Student: Which surface of the target does this binder cover? The target is a SAM-dependent MTase RsmB/NOP-type domain-containing protein from an unclassified member of the Desulfobacteraceae, and the binder is a nanobody. Here are the starting sequences.
Target (possibly one domain of the full protein): MTGPRKAKLVELQKRTILRGYDLLKVKGTMVYATCTYHPLENEAVVDYLLKNREAELLPIETGPAGEPGLTQWQKEHYDRSLQKTVRFYPHRLDSVGFFMARIGKPG
Starting nanobody: QVQLVESGGGLVQAGGSLRLSCAASGITDSIRLDAWYRQDPGKQRALVARINSGGFTKYDDSVKGRFTISRDNAKNTVHLQMNSLKPEDTAVYYCNAFDNRTPRDYWGQGTQVTVSS

Folding the sequences together gives this model.
């Protein structure tokens, strides 16, 4: 997926994560997950939520197979709490790879 | 070489106020001041206040309504306004920066706050 198409997808993902968060009850949780690895669809979208809402990231227990999400990619600097998100890579798992963020609305 | 320097600590009577400041040198664009911690004698450092890149703040319950964290991005400084101080607030206060690139934390030397009853 290239330039203008990716930009439109990421814009939709940003609107979707905000809408999902706004529908949460206080102390509610949700998961943002994709089956892609690109930081613009993953860490950047979660970072956008954190910059626009009083959301918090909750830890995910993954054992040794999961790796922490990125806090930097190219020129982009993401919120430090992105270390609580998790990436799974296909070559390290007998499964499809994906990104997962567990998001809470604090009370 | 990243260096964080806290200032503004000291001795104050209960009910008083102090303003802590933290200035950074050697900061790169991947390093951001965003938090204050404190350390009681014999305990680990504990979060007092954090401000994220979107400007949202989080406070330890014991200081909510009394302490305010603020950040001046132009000056690379972070501040902690401490009002209605209690003897329980006596601690060494540390500012904290996060380096997105490594990632890792940087800590200042600490500034002592002592609240007398």
């Amino acid at each position: 997926m290239t330039g203008p198409r990716k930009a439109k997808l990421v814009e939709l993902q940003k609107r979707t994560i905000l809408r999902g968060y706004d529908l949460l009850k206080v102390k509610g949780t949700m998961v943002y997950a994709t089956c892609t690895y690109h930081p613009l669809e993953n860490e950047a979208v979660v970072d956008y939520l954190l910059k626009n809402r009083e959301a918090e990231l909750l830890p995910i227990e993954t054992g040794p197979a999961g790796e922490p999400g990125l806090t930097q990619w190219q020129k982009e600097h993401y919120d430090r709490s992105l270390q609580k998100t998790v990436r799974f890579y296909p070559h390290r798992l007998d499964s499809v790879g994906f990104f997962m963020a567990r998001i809470g609305k604090p009370g | 070489q990243v260096q964080l320097v806290e200032s503004g600590g000291g001795l104050v009577q209960a009910g008083g106020s102090l303003r802590l400041s933290c200035a950074a040198s050697g900061i790169t664009d991947s390093i951001r001041l965003d938090a204050w911690y404190r350390q009681d004698p014999g305990k680990q450092r504990a979060l007092v206040a954090r401000i994220n890149s979107g400007g949202f703040t989080k406070y330890d319950d014991s200081v909510k309504g009394r302490f305010t964290i603020s950040r001046d991005n132009a000056k690379n400084t972070v501040h902690l306004q401490m009002n209605s101080l209690k003897p329980e607030d006596t601690a060494v206060y540390y500012c904290n920066a996060f380096d997105n690139r490594t990632p890792r934390d940087y800590w200042g030397q600490g500034t002592q706050v002592t609240v007398s009853s």

Tutor: It covers a patch built from two helical stretches and the loops near them. One helix gives Asp47, Leu50, Lys51 and Asn52, running into a loop with Arg53, Glu54 and Ala55, then Glu56 on a strand. The other side has Thr71, Gln72, His77, Tyr78 and Asp79 in loops, with Arg80 and Gln83 on a helix. So the patch is mostly polar and charged, with a little greasy surface around Leu50. Numbers simply count along each chain, not by an antibody scheme. Every structure and every verdict here comes from a structure prediction model's view of the interface; nothing is measured in a lab.

Student: The first round makes two mutations, F56R in CDR2 and D105G in CDR3. How does the pair fare?

Tutor: It is predicted to be strongly damaging, so the starting design remains the best design so far. In that design, the binder's Phe56 lies against the target's Lys51, Asn52, Arg53 and Glu54, while the binder's Asp105 forms a salt bridge with the target's Arg80. With both changed, the model no longer settles on a trustworthy way of binding, so there are no new contacts to read. Glycine has no charge to offer Arg80, which probably contributes, but the pair can't be split into separate effects.

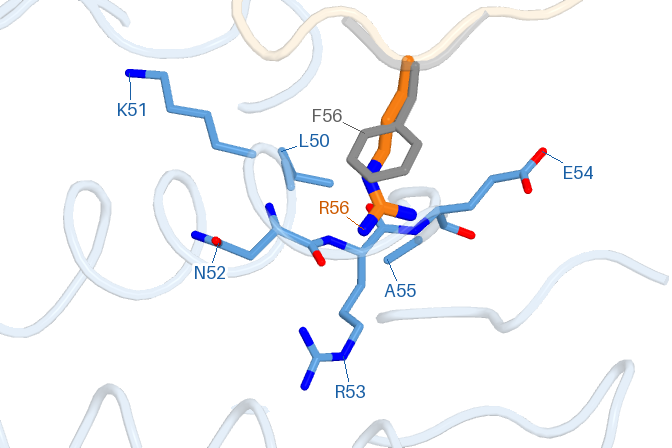
F56R, with the old side chain in gray, the new one in orange and the target's Leu50, Lys51, Asn52, Arg53, Glu54 and Ala55 in blue; the variant is laid onto the earlier design's pose. The close-ups each come from a single predicted structure, whose polar contacts are dashed; the text goes by what most predictions agree on, which may be fewer bonds.

Student: Next come S53I in CDR2 and N96D in CDR3, again made together.

Tutor: This pair is predicted to be advantageous, by a plain margin, and both mutations are carried forward. The binder's Ser53 only grazes the target, whereas Ile53 nestles against Asp47, Leu50, Lys51, Tyr78 and Asp79, and its backbone hydrogen-bonds to Asp79. At position 96, a hydrogen bond to the target's Arg80 becomes a salt bridge. A larger, greasy side chain near Leu50 plausibly helps, though this round can't say which mutation matters more.

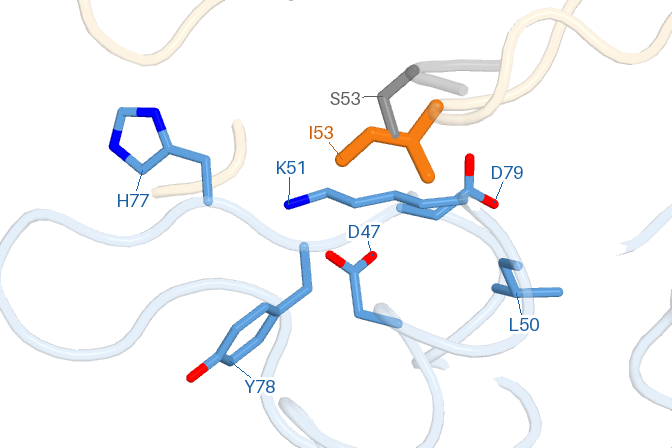
S53I beside the target's Asp47, Leu50, Lys51, His77, Tyr78 and Asp79.

Student: Starting from that design, the next round tries I53V in CDR2 with D96Y in CDR3.

Tutor: Together they are predicted to be strongly damaging, and neither is kept. The binder's Ile53 has the broad contact just described, and Asp96 has its salt bridge with the target's Arg80. The model finds no reliable placement for the double mutant. Tyrosine carries no negative charge to pair with Arg80, so losing that salt bridge may be part of the problem, but the round doesn't isolate it.

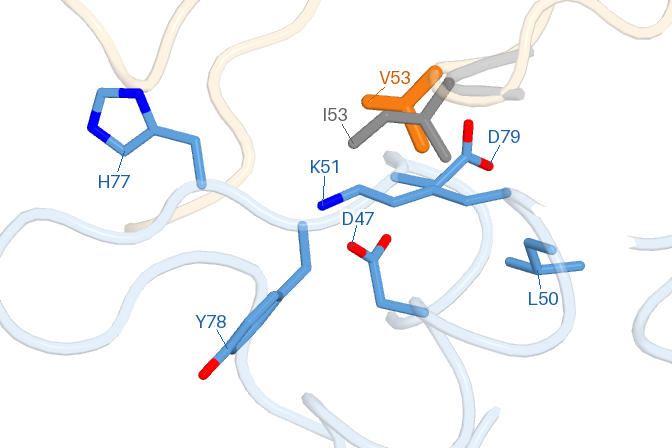
I53V near the target's Asp47, Leu50, Lys51, His77, Tyr78 and Asp79, with the variant laid onto the earlier design's pose.

Student: What about CDR1? S30K and D34S are made together there.

Tutor: The prediction is again strongly damaging, and the best design so far is unchanged. Ser30 of the binder has only slight contact with the target's His77, but Asp34 makes a salt bridge with the target's Arg80. The variant has no dependable pose to compare. Serine can't replace Asp34's charge, which is a likely contributor; the share due to S30K stays unknown.

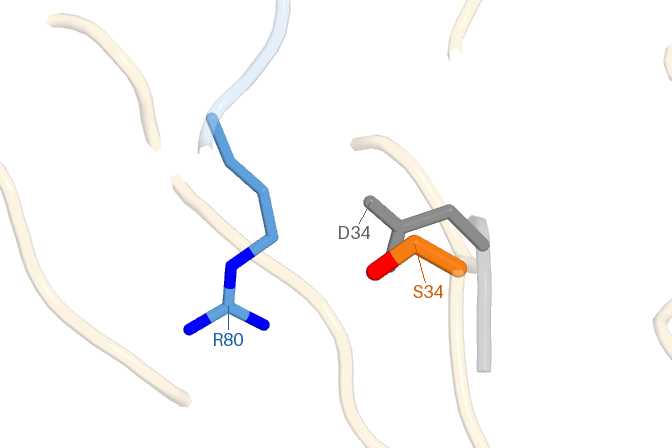
D34S near the target's Arg80.

Student: Now a single mutation, F56S, in CDR2.

Tutor: On its own, F56S is predicted to be strongly damaging, so Phe56 stays. In the best design so far, this binder residue rests against the target's Asn52, Arg53 and Glu54. With serine, the predicted binding arrangement is no longer trustworthy. The likely reason is size: serine is far too small to cover the same surface. Because nothing else changes, this result does belong to position 56.

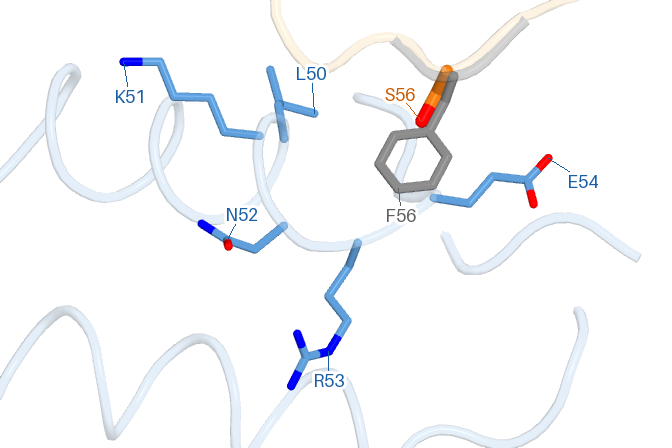
F56S near the target's Leu50, Lys51, Asn52, Arg53 and Glu54, with the variant laid onto the earlier design's pose.

Student: The next round puts acids at two places, R50D in CDR2 and F98E in CDR3. Does that suit the target?

Tutor: No, the pair is predicted to be strongly damaging and is dropped. The binder's Arg50 sits against the target's Arg80 despite their like charges, and the binder's Phe98 covers Thr71, Arg80 and Gln83. Acids might be expected to please Arg80, yet the model can't place this variant with any assurance. Losing Phe98's large aromatic surface may outweigh any gain in charge, but the two effects are tangled.

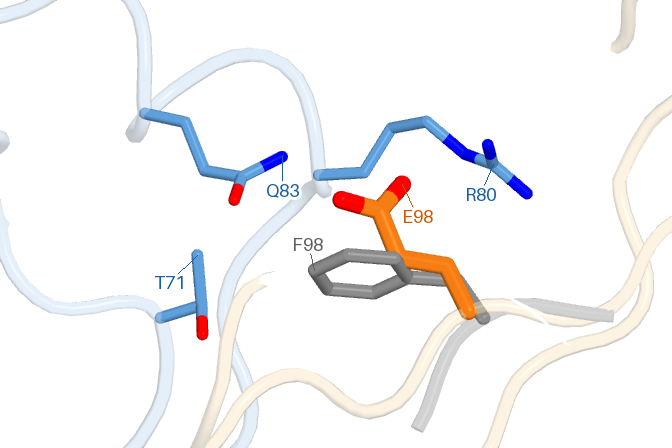
F98E near the target's Thr71, Arg80 and Gln83, with the variant laid onto the earlier design's pose.

Student: Then R50T and N52G, both in CDR2.

Tutor: Strongly damaging is the prediction here too, and the design carried forward doesn't change. Arg50 of the binder packs against the target's Arg80, while the binder's Asn52 has only light contact with Leu50, Ala55 and Asp79. No credible pose emerges for the pair. Threonine is much shorter than arginine, so lost contact with Arg80 is a reasonable suspect, with N52G's part unresolved.

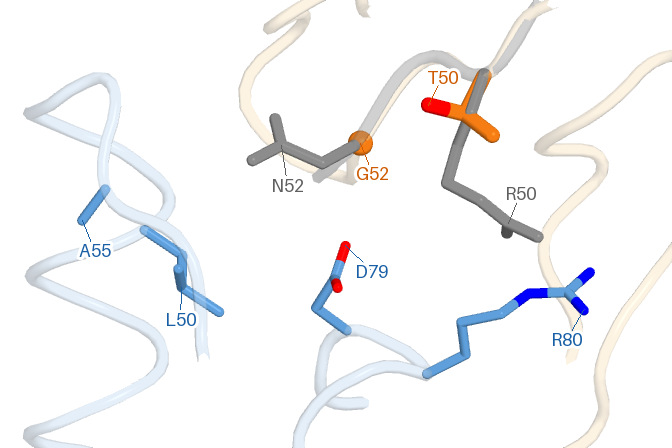
R50T and N52G near the target's Leu50, Ala55, Asp79 and Arg80, with the variant laid onto the earlier design's pose.

Student: R32N in CDR1 and K58N in CDR2 come next, each swapping a positive charge for a neutral side chain.

Tutor: The model rates this pair strongly damaging as well, and it goes no further. Yet the contacts at stake are modest: the binder's Arg32 lightly touches the target's His77, Tyr78 and Asp79, and the binder's Lys58 lightly touches Glu56. Those contacts don't explain so large a drop, and the variant has no reliable pose that might.

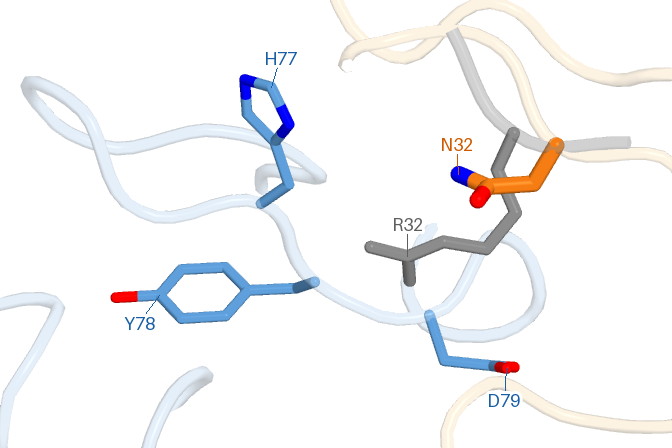
R32N near the target's His77, Tyr78 and Asp79.

Student: Another CDR2 pair follows, R50L with I53V.

Tutor: It is predicted to be strongly damaging, leaving Arg50 and Ile53 in place. Arg50 packs on the target's Arg80, and Ile53 covers Asp47, Leu50, Lys51, Tyr78 and Asp79. Once more the variant's binding mode is too uncertain to read. Leucine is greasy where arginine is polar, perhaps a poor match for charged Arg80, but I53V changes at the same time and can't be ruled out.

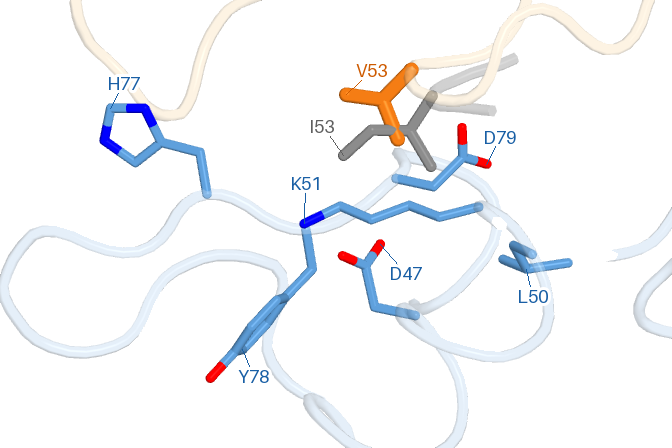
I53V near the target's Asp47, Leu50, Lys51, His77, Tyr78 and Asp79, with the variant laid onto the earlier design's pose.

Student: Back in CDR3, D96Q is tried alone. It gives up a negative charge.

Tutor: D96Q is predicted to be advantageous, plainly so, and Gln96 joins the best design so far. The salt bridge from the binder's Asp96 to the target's Arg80 becomes a hydrogen bond from Gln96 to the same residue. Elsewhere, the binder's Asp29 and Ser30 now pack on the target's His77, while Ile53 loses its contact with Leu50 and Arg101 loses a backbone hydrogen bond to Gln72. Giving up a salt bridge doesn't obviously explain a gain, so the reason stays open.

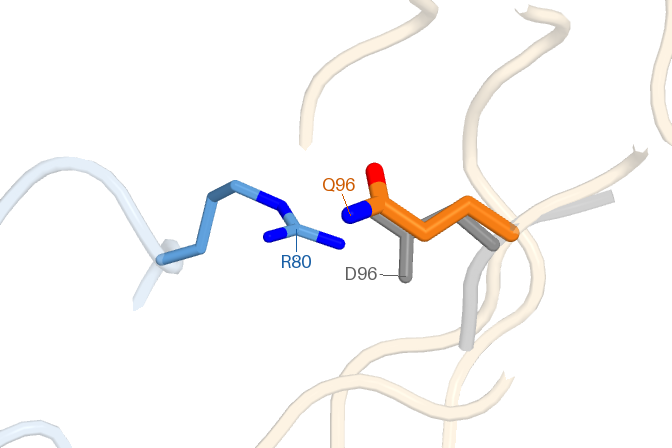
D96Q near the target's Arg80.

Student: D29S, in CDR1, is also tested alone.

Tutor: D29S is predicted to be tolerated, with next to no change, and Asp29 is retained. The binder's residue 29 keeps its backbone hydrogen bond to the target's His77 but no longer packs on it. Packing by Ser30 on His77 and by Arg101 on Gln72 also disappears. Serine still has the backbone needed for that hydrogen bond, which may be why so little is lost.

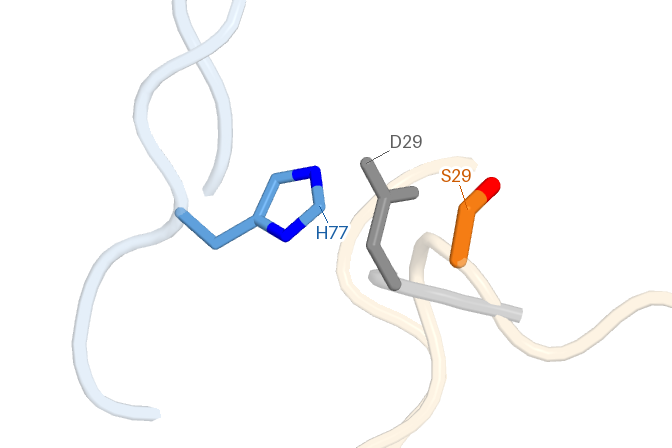
D29S near the target's His77.

Student: What does R50Q do by itself in CDR2? It removes a positive charge that faces another one.

Tutor: It is predicted to be damaging, clearly though less severely than many of the pairs, so Arg50 stays. Arg50 packs on the target's Arg80; Gln50 merely grazes it. Asp29 and Ser30 also lose their packing on His77. Easing the like-charge repulsion doesn't pay off here, perhaps because the shorter glutamine covers less of Arg80.

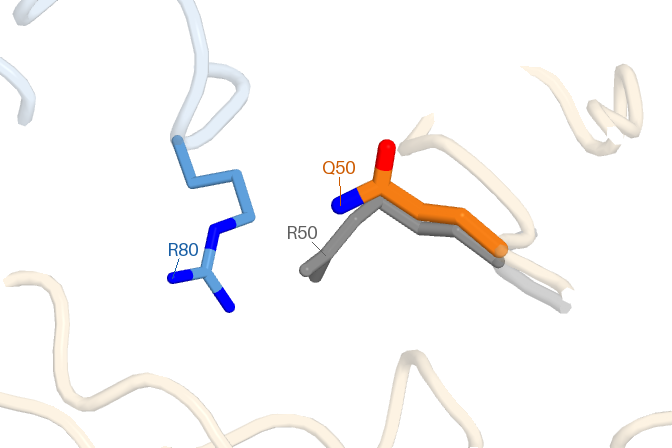
R50Q near the target's Arg80.

Student: Two larger side chains go into CDR2 next, I53Y and G54Q.

Tutor: They are predicted to be strongly damaging, and neither is adopted. Ile53 of the binder packs on the target's Asp47, Lys51, Tyr78 and Asp79, with a backbone hydrogen bond to Asp79; Gly54 lightly touches Leu50 and Lys51. The double mutant gets no dependable pose. Extra bulk may be hard to fit at this spot, but the result can't be pinned on either mutation.

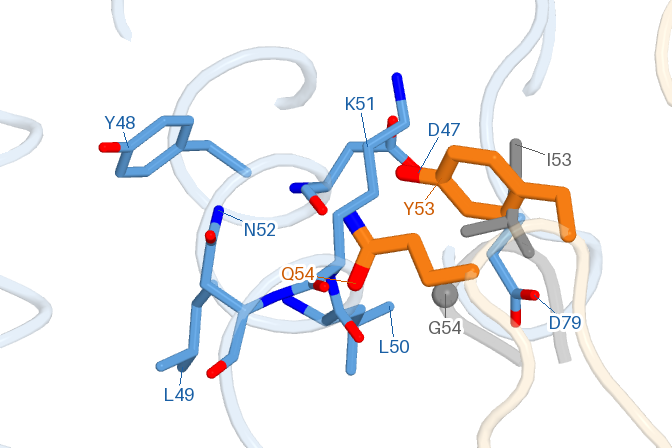
I53Y and G54Q near the target's Asp47, Tyr48, Leu49, Leu50, Lys51, Asn52 and Asp79, with the variant laid onto the earlier design's pose.

Student: And two tyrosines in CDR3, F98Y with N100Y?

Tutor: This pair, too, is predicted to be strongly damaging, and the best design so far stands. The binder's Phe98 packs on Thr71, Arg80 and Gln83. Asn100 uses its backbone to hydrogen-bond to Thr71, its side chain to reach the backbones of Thr71 and Tyr78, and also packs on His77. No trustworthy arrangement replaces these contacts. Tyrosine is much bulkier than asparagine, which may disturb position 100, though F98Y could share the blame.

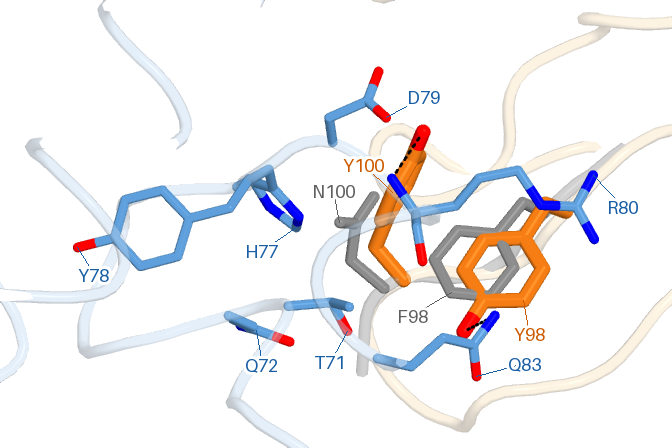
N100Y and F98Y near the target's Thr71, Gln72, His77, Tyr78, Asp79, Arg80 and Gln83.

Student: I53V returns, this time with N100S in CDR3.

Tutor: The pair is predicted to be advantageous by a plain margin, and both mutations are carried forward. Val53 packs on the target's Leu50, Lys51 and Asp79 and keeps the backbone hydrogen bond to Asp79, but gives up Asp47 and Tyr78. Ser100 keeps its backbone hydrogen bond to Thr71, packs on Thr71 and His77, and gains a hydrogen bond to His77, while Asn100's side-chain bonds to the backbones of Thr71 and Tyr78 go. Asp29's backbone bond to His77 and Arg101's packing on Gln72 are lost as well. Serine is small and polar, which seems to suit this spot, but the gain belongs to the pair.

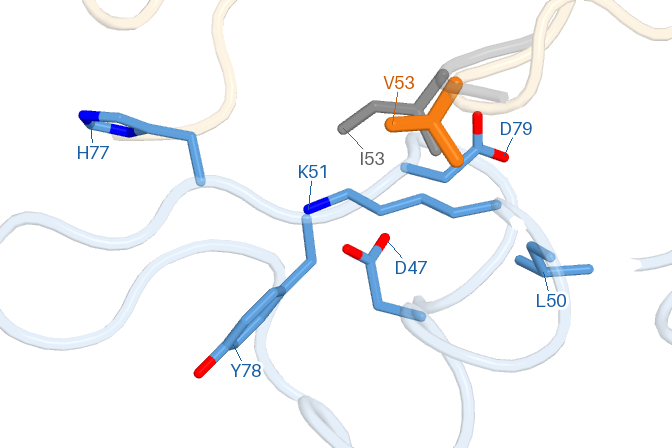
I53V near the target's Asp47, Leu50, Lys51, His77, Tyr78 and Asp79.

Student: From there, A97K and F98Y are tried together in CDR3.

Tutor: They are predicted to be strongly damaging and are not kept. This time the model shows the binder in a different pose. Lys97 has no lasting contact with the target, where Ala97 lightly touches Arg80. Tyr98 leaves Thr71, Arg80 and Gln83, and instead hydrogen-bonds to Asp22 and packs on Asp22 and Arg53. A lysine near Arg80 would add like charge, a possible reason for the shift, but F98Y may matter just as much.

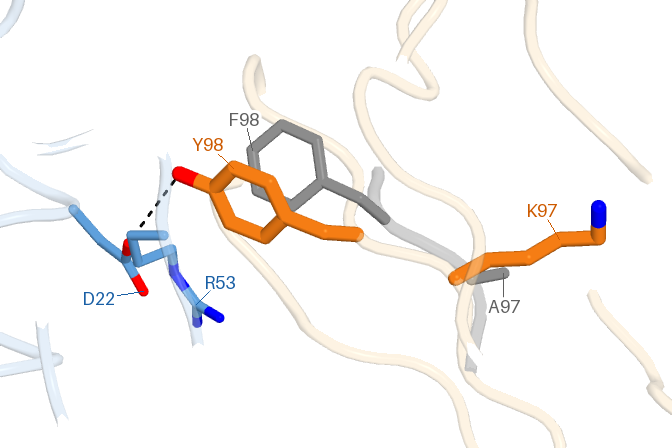
F98Y and A97K near the target's Asp22 and Arg53, with the old binder laid onto the new pose.

Student: So which design comes out on top overall?

Tutor: The one carrying S53V, N96Q and N100S relative to the start. It is predicted to be far better than the starting nanobody, though whether it really binds is unknown.
Final nanobody: QVQLVESGGGLVQAGGSLRLSCAASGITDSIRLDAWYRQDPGKQRALVARINVGGFTKYDDSVKGRFTISRDNAKNTVHLQMNSLKPEDTAVYYCQAFDSRTPRDYWGQGTQVTVSS

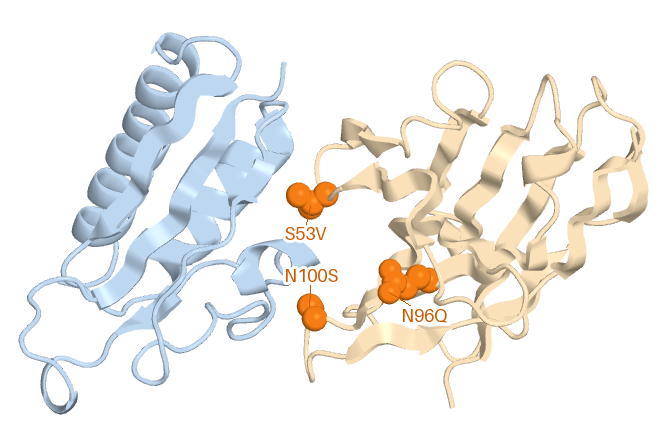
The whole final complex, with the target in pale blue, the binder in pale orange and the side chains that differ from the start as orange spheres.

Student: What, then, does this target want from a binder?

Tutor: The predictions favor a binder that surrounds the target's Arg80 with suitable partners and covers the Leu50 to Glu54 stretch. For Arg80, Asp34 and Asp105 supply salt bridges; they look worth keeping, although each was replaced only alongside another mutation. Position 96 favors a polar side chain, with glutamine ahead of aspartate in a direct comparison. Arg50 is best left alone: glutamine is damaging by itself, and aspartate, threonine and leucine all appear in failing pairs, so like charge alone is a poor reason to replace it.

Position 56 wants a large aromatic: serine alone is strongly damaging, and arginine fails in a pair. Phe98 also looks important, since glutamate and even the similar tyrosine appear only in failing pairs. Position 53 seems to suit a compact, greasy side chain. Isoleucine and valine each arrive in a successful pair, though valine also appears in two failures, and tyrosine fails alongside G54Q. Position 100 appears to prefer something small and polar, with serine in a successful pair and tyrosine in a failing one.

Position 29 is more forgiving, at least of serine. Light contact is no guarantee of freedom, though: changing Arg32 and Lys58 together is strongly damaging for reasons the contacts don't show. What the predictions advise against is trimming Phe56, replacing Arg50, or adding bulk around positions 53 and 100, with the last still needing single mutations to settle it.